Side-chain substitutions in a minibinder against a glycosyltransferase 2-like protein

The target is a glycosyltransferase 2-like domain-containing protein from Actinomycetes.

Target sequence: MSAATVSVCVPAYQAGRYIADTVSSVLAQTFDDFELVVLDNASTDATPEILRGFADPRLKVLRNDRVLPLAENWNRVVAASSGRFVKVLCADDLLHPDCVRRQYEVLATDPGIALVCSRRDMINETGEVLAANRGLRGLVGRHEASAVIRKIVRHGGNPLGEPGGALFRREQFDAVGGWDARWTFPMDLALWIGLLGHGDFFGQPESLAAFRIGRDSLSARAQRAEYAEQRALSEGLAGDPGWGVRPVDRLVGAAMAPGARLRRQALFLVAKRQGERG

Starting binder sequence: MSREERRFEELQEELYEALKKVLPKVSLQRVLDIADDVLDEFLERQRRRRRRRAGSRSDSEEEFDYLYEKYPPSMSELIEFLEDIIKALKEAAR

In silico complex, binder last:
């Protein structure tokens, strides 16, 4: 059998609560030429037991012998796969059934696209949709990389969304050097920016993934640290003349920080309320 | 720290408290939609203010960007934006 065209990579750590749903959402994809690689980061909960319950020839389950740092674990799960196209899916998120097919079709038909992202739904602990079809404000359709970079700076956060909603090329992931451990909170955004150095962007208007609002959503103190990292990332983009970031882009981004803060605080409060009902 | 900077920091705490009261009463969807709507209204108001100040009749993105660079947002305008968000959240909860 030839190697699968698409690799769906799931880095997992203490994922027993949701990992079965995450894996099931990948195995239910309407596109079937994929491998699913799950890397268990030495979990001590039910994660490995739950993963052993799946019997599908497309599923490969691996386990680290010790807990690795975030970026190292995420790079290892991608390195354990071989598809030409790569998706990384968090172990508590979901894919809608047509996600892989529709994202593959974009990349397969347009070699100039480095990154395809979709909108996504935001779901609670039981999978109920709390906010539908969020993301990609002003980013639907084909966009030149530099225009997306300017919109990232103007947004002041991550307008492209979480890894589960994205598909990219292995060759370009390798060229960028993969997930960058220098970043904690915007590690995904940093990868998107790196990939945009290799081609343009396509934004899909449909919700093709679901982001689960977790009990570990950022505290107010952690949100200030996240803001500082995102500000540093935007300043680096402004300092690179190849992107054409203008002073106005930074001024708009600074003015948008209250909106980004509101969104983060709303997610934190929703997550906190879920815990209190339990 | 200036008086306006102190007010801006105070408003960020007020935003958090407003969200705590609002989220039990309205959906997350509606809160996020409010954030988008207030942002759109704020940017359109800033566009109109800059056009009037400059005597410009243009509505192009290039003209707005130019004017925004020339007349960047003041701290009082950022305070106004936060106040608009908080007001809209409180109104949605009523």
């Amino acid at each position: 059998m030839s190697a699968a065209t698409v690799s769906v990579c799931v880095p997992a750590y203490q994922a027993g609560r949701y990992i079965a749903d995450t894996v099931s959402s990948v195995l239910a994809q309407t596109f079937d030429d994929f491998e699913l690689v799950v890397l268990d980061n030495a979990s001590t909960d039910a994660t490995p037991e739950i993963l052993r319950g799946f019997a599908d020839p497309r599923l490969k389950v691996l386990r680290n012998d010790r807990v690795l740092p975030l970026a190292e674990n995420w790079n290892r799960v991608v390195a354990a796969s071989s598809g030409r196209f790569v998706k990384v899916l968090c172990a508590d998120d979901l894919l809608h059934p047509d996600c892989v097919r529709r994202q593959y079709e974009v990349l397969a038909t347009d070699p100039g696209i480095a990154l395809v992202c979709s909108r996504r739904d935001m779901i609670n602990e039981t999978g109920e949709v709390l906010a539908a079809n969020r993301g990609l404000r002003g980013l639907v359709g084909r966009h030149e990389a530099s225009a997306v970079i300017r919109k990232i700076v103007r947004h002041g956060g991550n307008p492209l969304g979480e890894p589960g909603g994205a598909l990219f090329r292995r060759e370009q992931f390798d060229a960028v050097g993969g997930w960058d451990a220098r970043w904690t909170f915007p590690m995904d955004l940093a990868l998107w920016i790196g990939l945009l150095g290799h081609g343009d962007f396509f934004g899909q208007p449909e919700s093709l993934a679901a982001f689960r609002i977790g009990r570990d959503s950022l505290s107010a103190r952690a949100q200030r640290a996240e803001y500082a990292e995102q500000r540093a990332l935007s300043e680096g983009l402004a300092g690179d003349p190849g992107w054409g970031v203008r002073p106005v882009d930074r001024l708009v981004g600074a003015a948008m920080a209250p909106g980004a803060r509101l969104r983060r605080q709303a997610l934190f409060l929703v997550a906190k309320r879920q815990g209190e009902r339990g | 720290m200036s008086r306006e900077e102190r007010r801006f920091e105070e408003l960020q705490e007020e935003l958090y408290e407003a969200l705590k009261k609002v989220l039990p009463k309205v959906s997350l969807q509606r809160v996020l939609d409010i954030a988008d709507d207030v942002l759109d209204e704020f940017l359109e108001r800033q566009r109109r203010r800059r056009r009037r100040r400059a005597g410009s009749r243009s509505d192009s993105e290039e003209e707005f960007d130019y004017l925004y660079e020339k007349y960047p947002p003041s701290m009082s305008e950022l305070i106004e934006f936060l106040e608009d968000i908080i007001k809209a959240l409180k109104e949605a909860a009523r």

All structures and changes in binding described here are computed predictions, not measurements.

What does F8Y/A35I do to the starting binder? Predicted affinity rises sharply. In the binder's second helix, A35 touches target L262, while the larger isoleucine also reaches target R263, and binder D36 gains a salt bridge to that arginine. In the first helix, Y8 only grazes target P258, where F8 packed. Fuller packing at 35 is the likelier cause, though the substitutions are not tested apart. This variant becomes the parent, the best design so far, on which new variants are built.

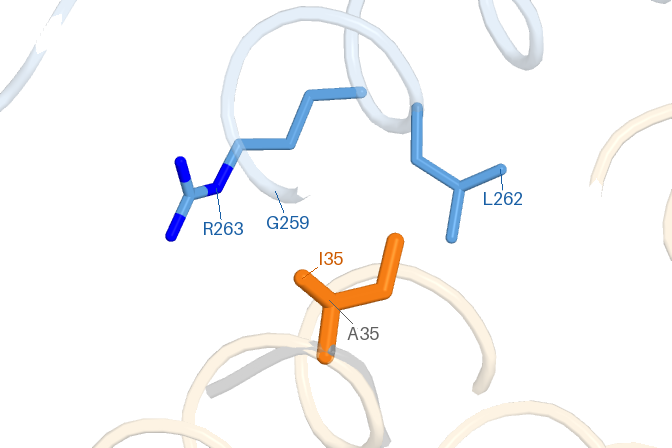
A35I beside target G259, L262 and R263, with the old side chain gray, the new one orange and target residues blue. These views use one predicted model apiece and draw its polar contacts as dashes; the description keeps to bonds found in a majority of the models.

How does I35Q/E69F compare with this parent? The modelled interface deteriorates greatly. Q35 keeps the isoleucine's neighbours and hydrogen-bonds to the backbone of target G259, but binder D36 loses its bridge to target R263. In the third helix, F69 adds target V248 to its contact with P247. Burying a polar amide at 35 may cost more than the hydrogen bond returns. The parent stays.

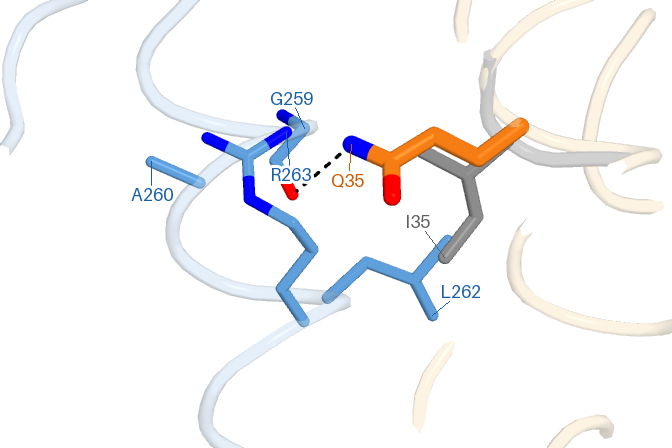
I35Q among target G259, A260, L262 and R263.

What happens with I35A/E69L? The pair is predicted to weaken binding and is dropped. Alanine at 35 no longer reaches target R263, and the bridge from binder D36 to that arginine goes again. Position 69 trades target P247 for V248. This fits a need for nonpolar bulk at 35, although L69 may share responsibility.

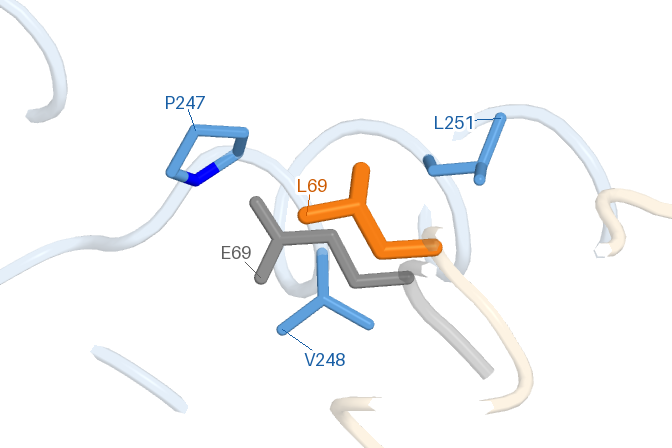
E69L near target P247, V248 and L251.

Where does L15I/D33E lead? Predicted affinity decreases, so neither substitution is kept. In the first helix, I15 rests on target L262 as leucine did. In the second, D33 forms a salt bridge with target R134, whereas the longer E33 scarcely meets it. Keeping a charge need not keep an ion pair's geometry, which may explain the result, but the altered branching at 15 could also matter.

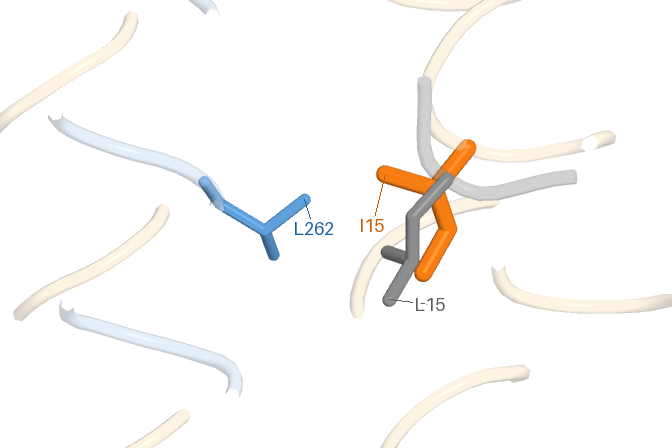
L15I next to target L262.

What is the effect of Q12W? The modelled interface deteriorates. Q12, in the first helix, only brushes the target, while tryptophan lies against target P258, R261 and L262. Further along, however, binder Y16 exchanges target Q265 for F268, and binder L19 loses target L262 and A266. The bulky ring seems to make its contacts at its neighbours' expense, and the parent keeps Q12.

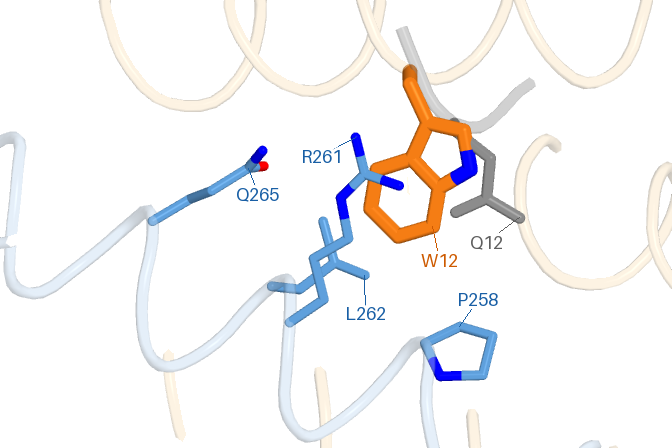
Q12W with target P258, R261, L262 and Q265.

How does L43F fare? Predicted affinity is essentially unchanged. L43, in the second helix, sits against target M256, and phenylalanine holds that contact while extending to target V252. Meanwhile binder F42 and F81 lose touch with M256, so the gain and the losses plausibly cancel. The substitution is not carried forward.

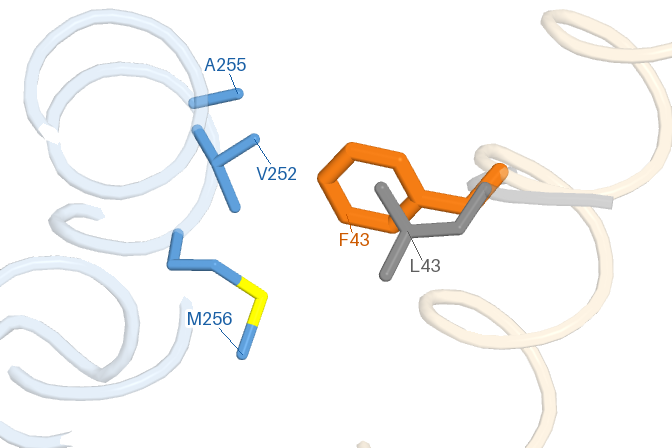
L43F alongside target V252, A255 and M256.

What follows from Q29I? Predicted affinity falls steeply. In the parent's second helix, Q29 lies along a target loop, making a backbone-to-backbone hydrogen bond with L130, resting on A131 and hydrogen-bonding to the backbone of A132. An isoleucine side chain cannot supply that last bond, a plausible cause. The variant cannot be placed reliably on the target, so its own contacts are unknown, and Q29 stays.

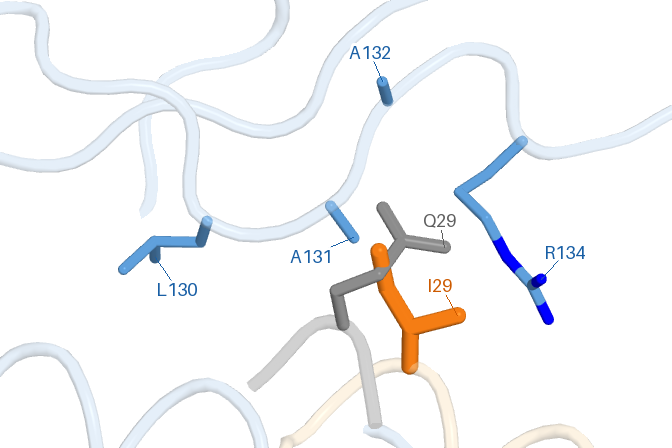
Q29I by target L130, A131, A132 and R134.

What about I35E/L43I? This variant is predicted to weaken binding greatly and is set aside. E35 forms a salt bridge with target R263, but binder D36 loses its own, and position 35 no longer leans on target L262. I43 also lets go of target M256. The new ion pair appears merely to replace an existing one while nonpolar packing is lost at both positions.

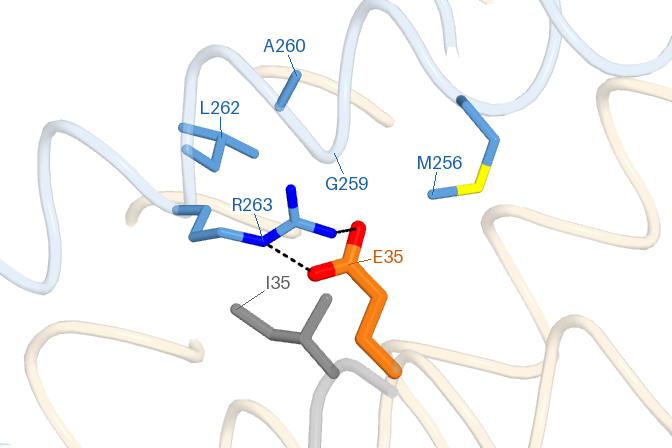
I35E surrounded by target M256, G259, A260, L262 and R263.

How does the design respond to L32R/L43V? The modelled interface deteriorates severely, leaving no trustworthy bound arrangement to inspect. In the parent, which is retained, L32 of the second helix nestles against target R134 and R263, and L43 meets target M256. Another arginine among those positive charges could be repelled, and valine may be too short to reach M256. Their separate effects are unknown.

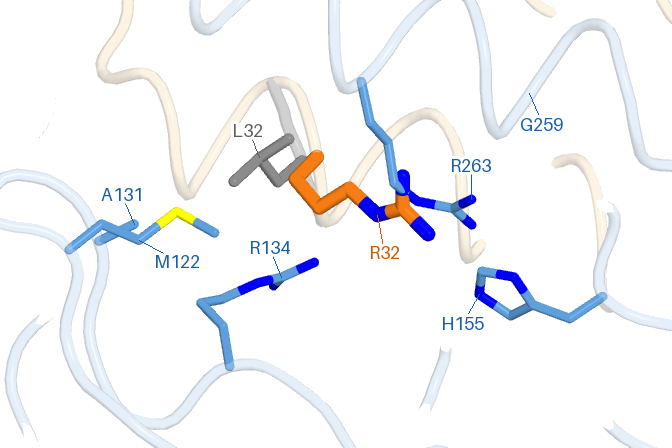
L32R, laid onto the parent's pose, with target M122, A131, R134, H155, G259 and R263.

What does P24E bring? Predicted affinity stays about level, and the parent stands. P24, at the end of the first helix, hardly touches target R273, while glutamate forms a salt bridge with it. Ion pairs at the edge of an interface often add little because water already solvates both partners, and that may apply here.

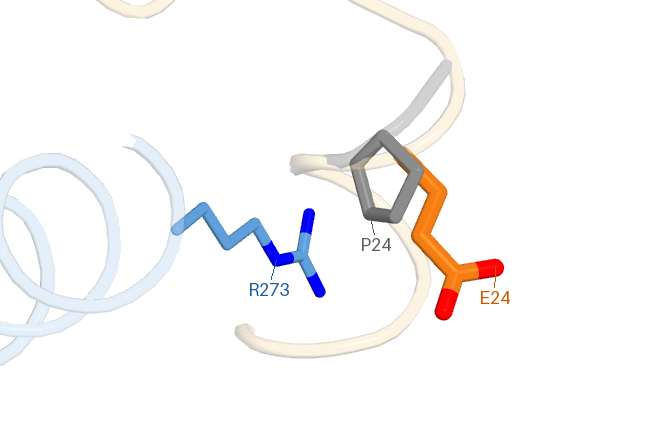
P24E and target R273.

What comes of Q29R/L82A? Predicted affinity decreases sharply, and the pair is discarded. No dependable complex emerges, so only the parent's contacts offer clues. Arginine may fit poorly where Q29 bonds to the target loop, close to the positive target R134. In the fourth helix, alanine removes most of the side chain that L82 sets against target P258. Either change could be responsible.

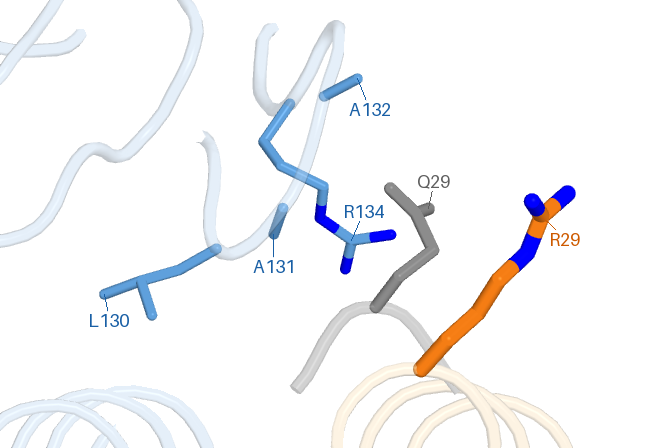
Q29R near target L130, A131, A132 and R134.

How does L23M/L78W turn out? It is predicted to weaken binding, so the parent is unchanged. In the first helix, L23 spans target A266 and L269, but methionine keeps only A266. In the fourth, W78 adds target A254 to A255, while binder F42, L43 and F81 all lose target M256. The large ring may disturb that cluster, though the thinner packing at 23 is also a candidate.

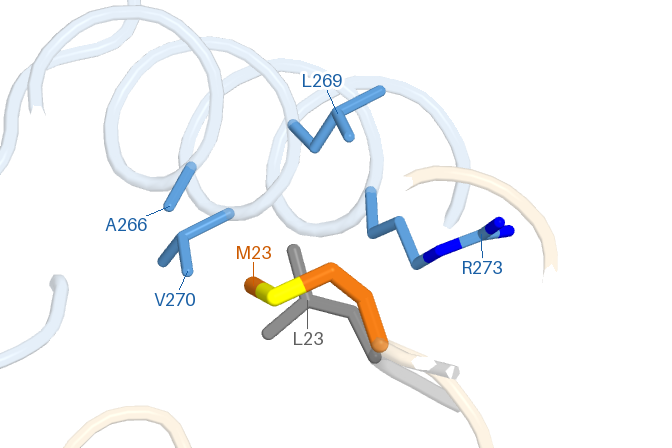
L23M beside target A266, L269, V270 and R273.

What is the result of L32Q/L82W? Predicted affinity falls a long way, and neither substitution is adopted. The variant's position on the target is too uncertain for contacts to be read. Glutamine puts a polar group where L32 lies against target R134 and R263, and tryptophan may crowd target P258 where L82 fits. Both explanations are inferences from the parent.

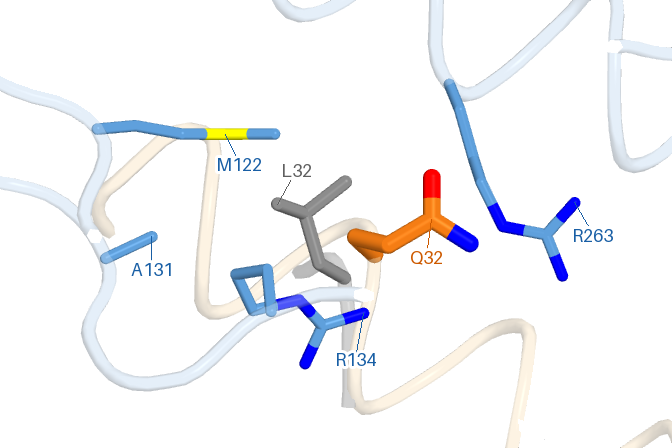
L32Q, overlaid on the parent's pose, with target M122, A131, R134 and R263.

What does E69F do alone? The modelled interface is about as favorable as before, and E69 is retained. Glutamate touches target P247, while phenylalanine also covers target V248 and L251, with no evident benefit. Since this substitution is roughly neutral, the large loss with I35Q/E69F probably comes from the glutamine at 35.

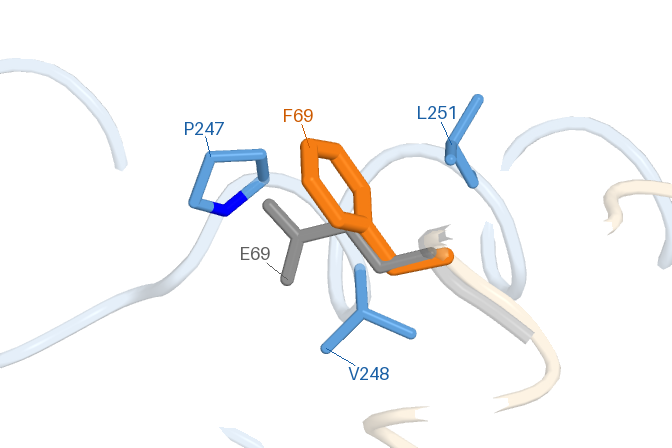
E69F against target P247, V248 and L251.

How does Q29M compare? It is predicted to weaken binding severely, and no reliable bound structure results. Methionine is flexible and close to glutamine in size, but lacks the amide that bonds to the backbone of target A132. Together with Q29I, this suggests that the site needs glutamine's hydrogen bonding as well as its shape. The parent again keeps Q29.

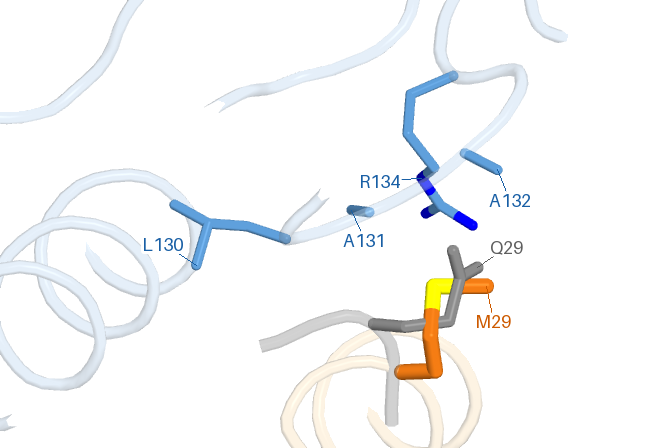
Q29M with target L130, A131, A132 and R134.

What happens with R50L? Predicted affinity increases, and this variant becomes the parent. Neither arginine nor leucine at this second-helix position makes lasting contact with the target. Elsewhere, binder Q12 settles against target P258 and binder L78 loses target A255, shifts that do not explain the gain. Removing a charge from an arginine-rich stretch might steady the helix or ease repulsion from the target's arginines, but that is conjecture.

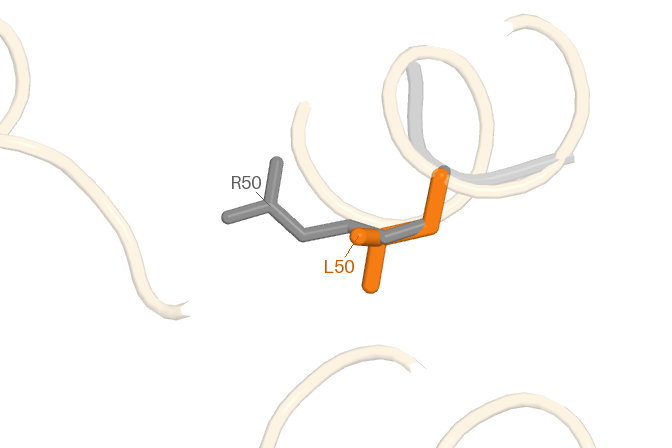
R50L, with no target residue near enough to be drawn.

The best design overall carries F8Y/A35I/R50L, and its predicted affinity is far above that of the start.

Final binder sequence: MSREERRYEELQEELYEALKKVLPKVSLQRVLDIIDDVLDEFLERQRRRLRRRAGSRSDSEEEFDYLYEKYPPSMSELIEFLEDIIKALKEAAR

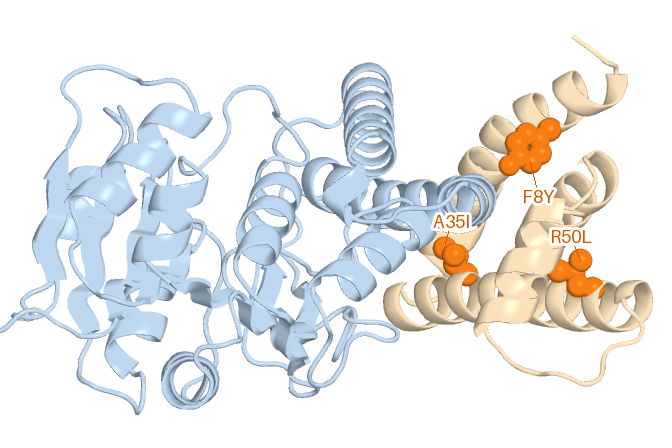
The final complex, with the target pale blue, the binder pale orange and side chains that differ from the start as orange spheres.

Against this target, the predictions favor a binder that lays nonpolar side chains along the helical surface from target V248 to V270. Binder L15, Y16, L19, L23 and L28 cover the stretch from target L262 to V270, binder L39, F42, L43 and F81 gather around target M256, and binder L82 and Y68 meet target P258 and V248, respectively. At binder position 35, isoleucine is preferred to alanine, glutamine or glutamate, and leucine appears to suit position 32, although the evidence for both comes from paired substitutions.

The favored polar contacts look specific. Binder Q29 bonds to the target loop from L130 to A132, and every variant replacing it fares far worse. Binder D33, D36 and D40 pair with the patch formed by target R134, R137 and R263, while binder D65 pairs with target R154 and R246. Away from the contacts, leucine is favored over arginine at binder position 50. The predictions argue against removing the amide at 29, putting polar or charged groups at 32 or 35, and placing tryptophan at 12. Extra contacts at 24, 43 or 69 bring no clear predicted gain, so a new contact is best judged together with what happens to those around it.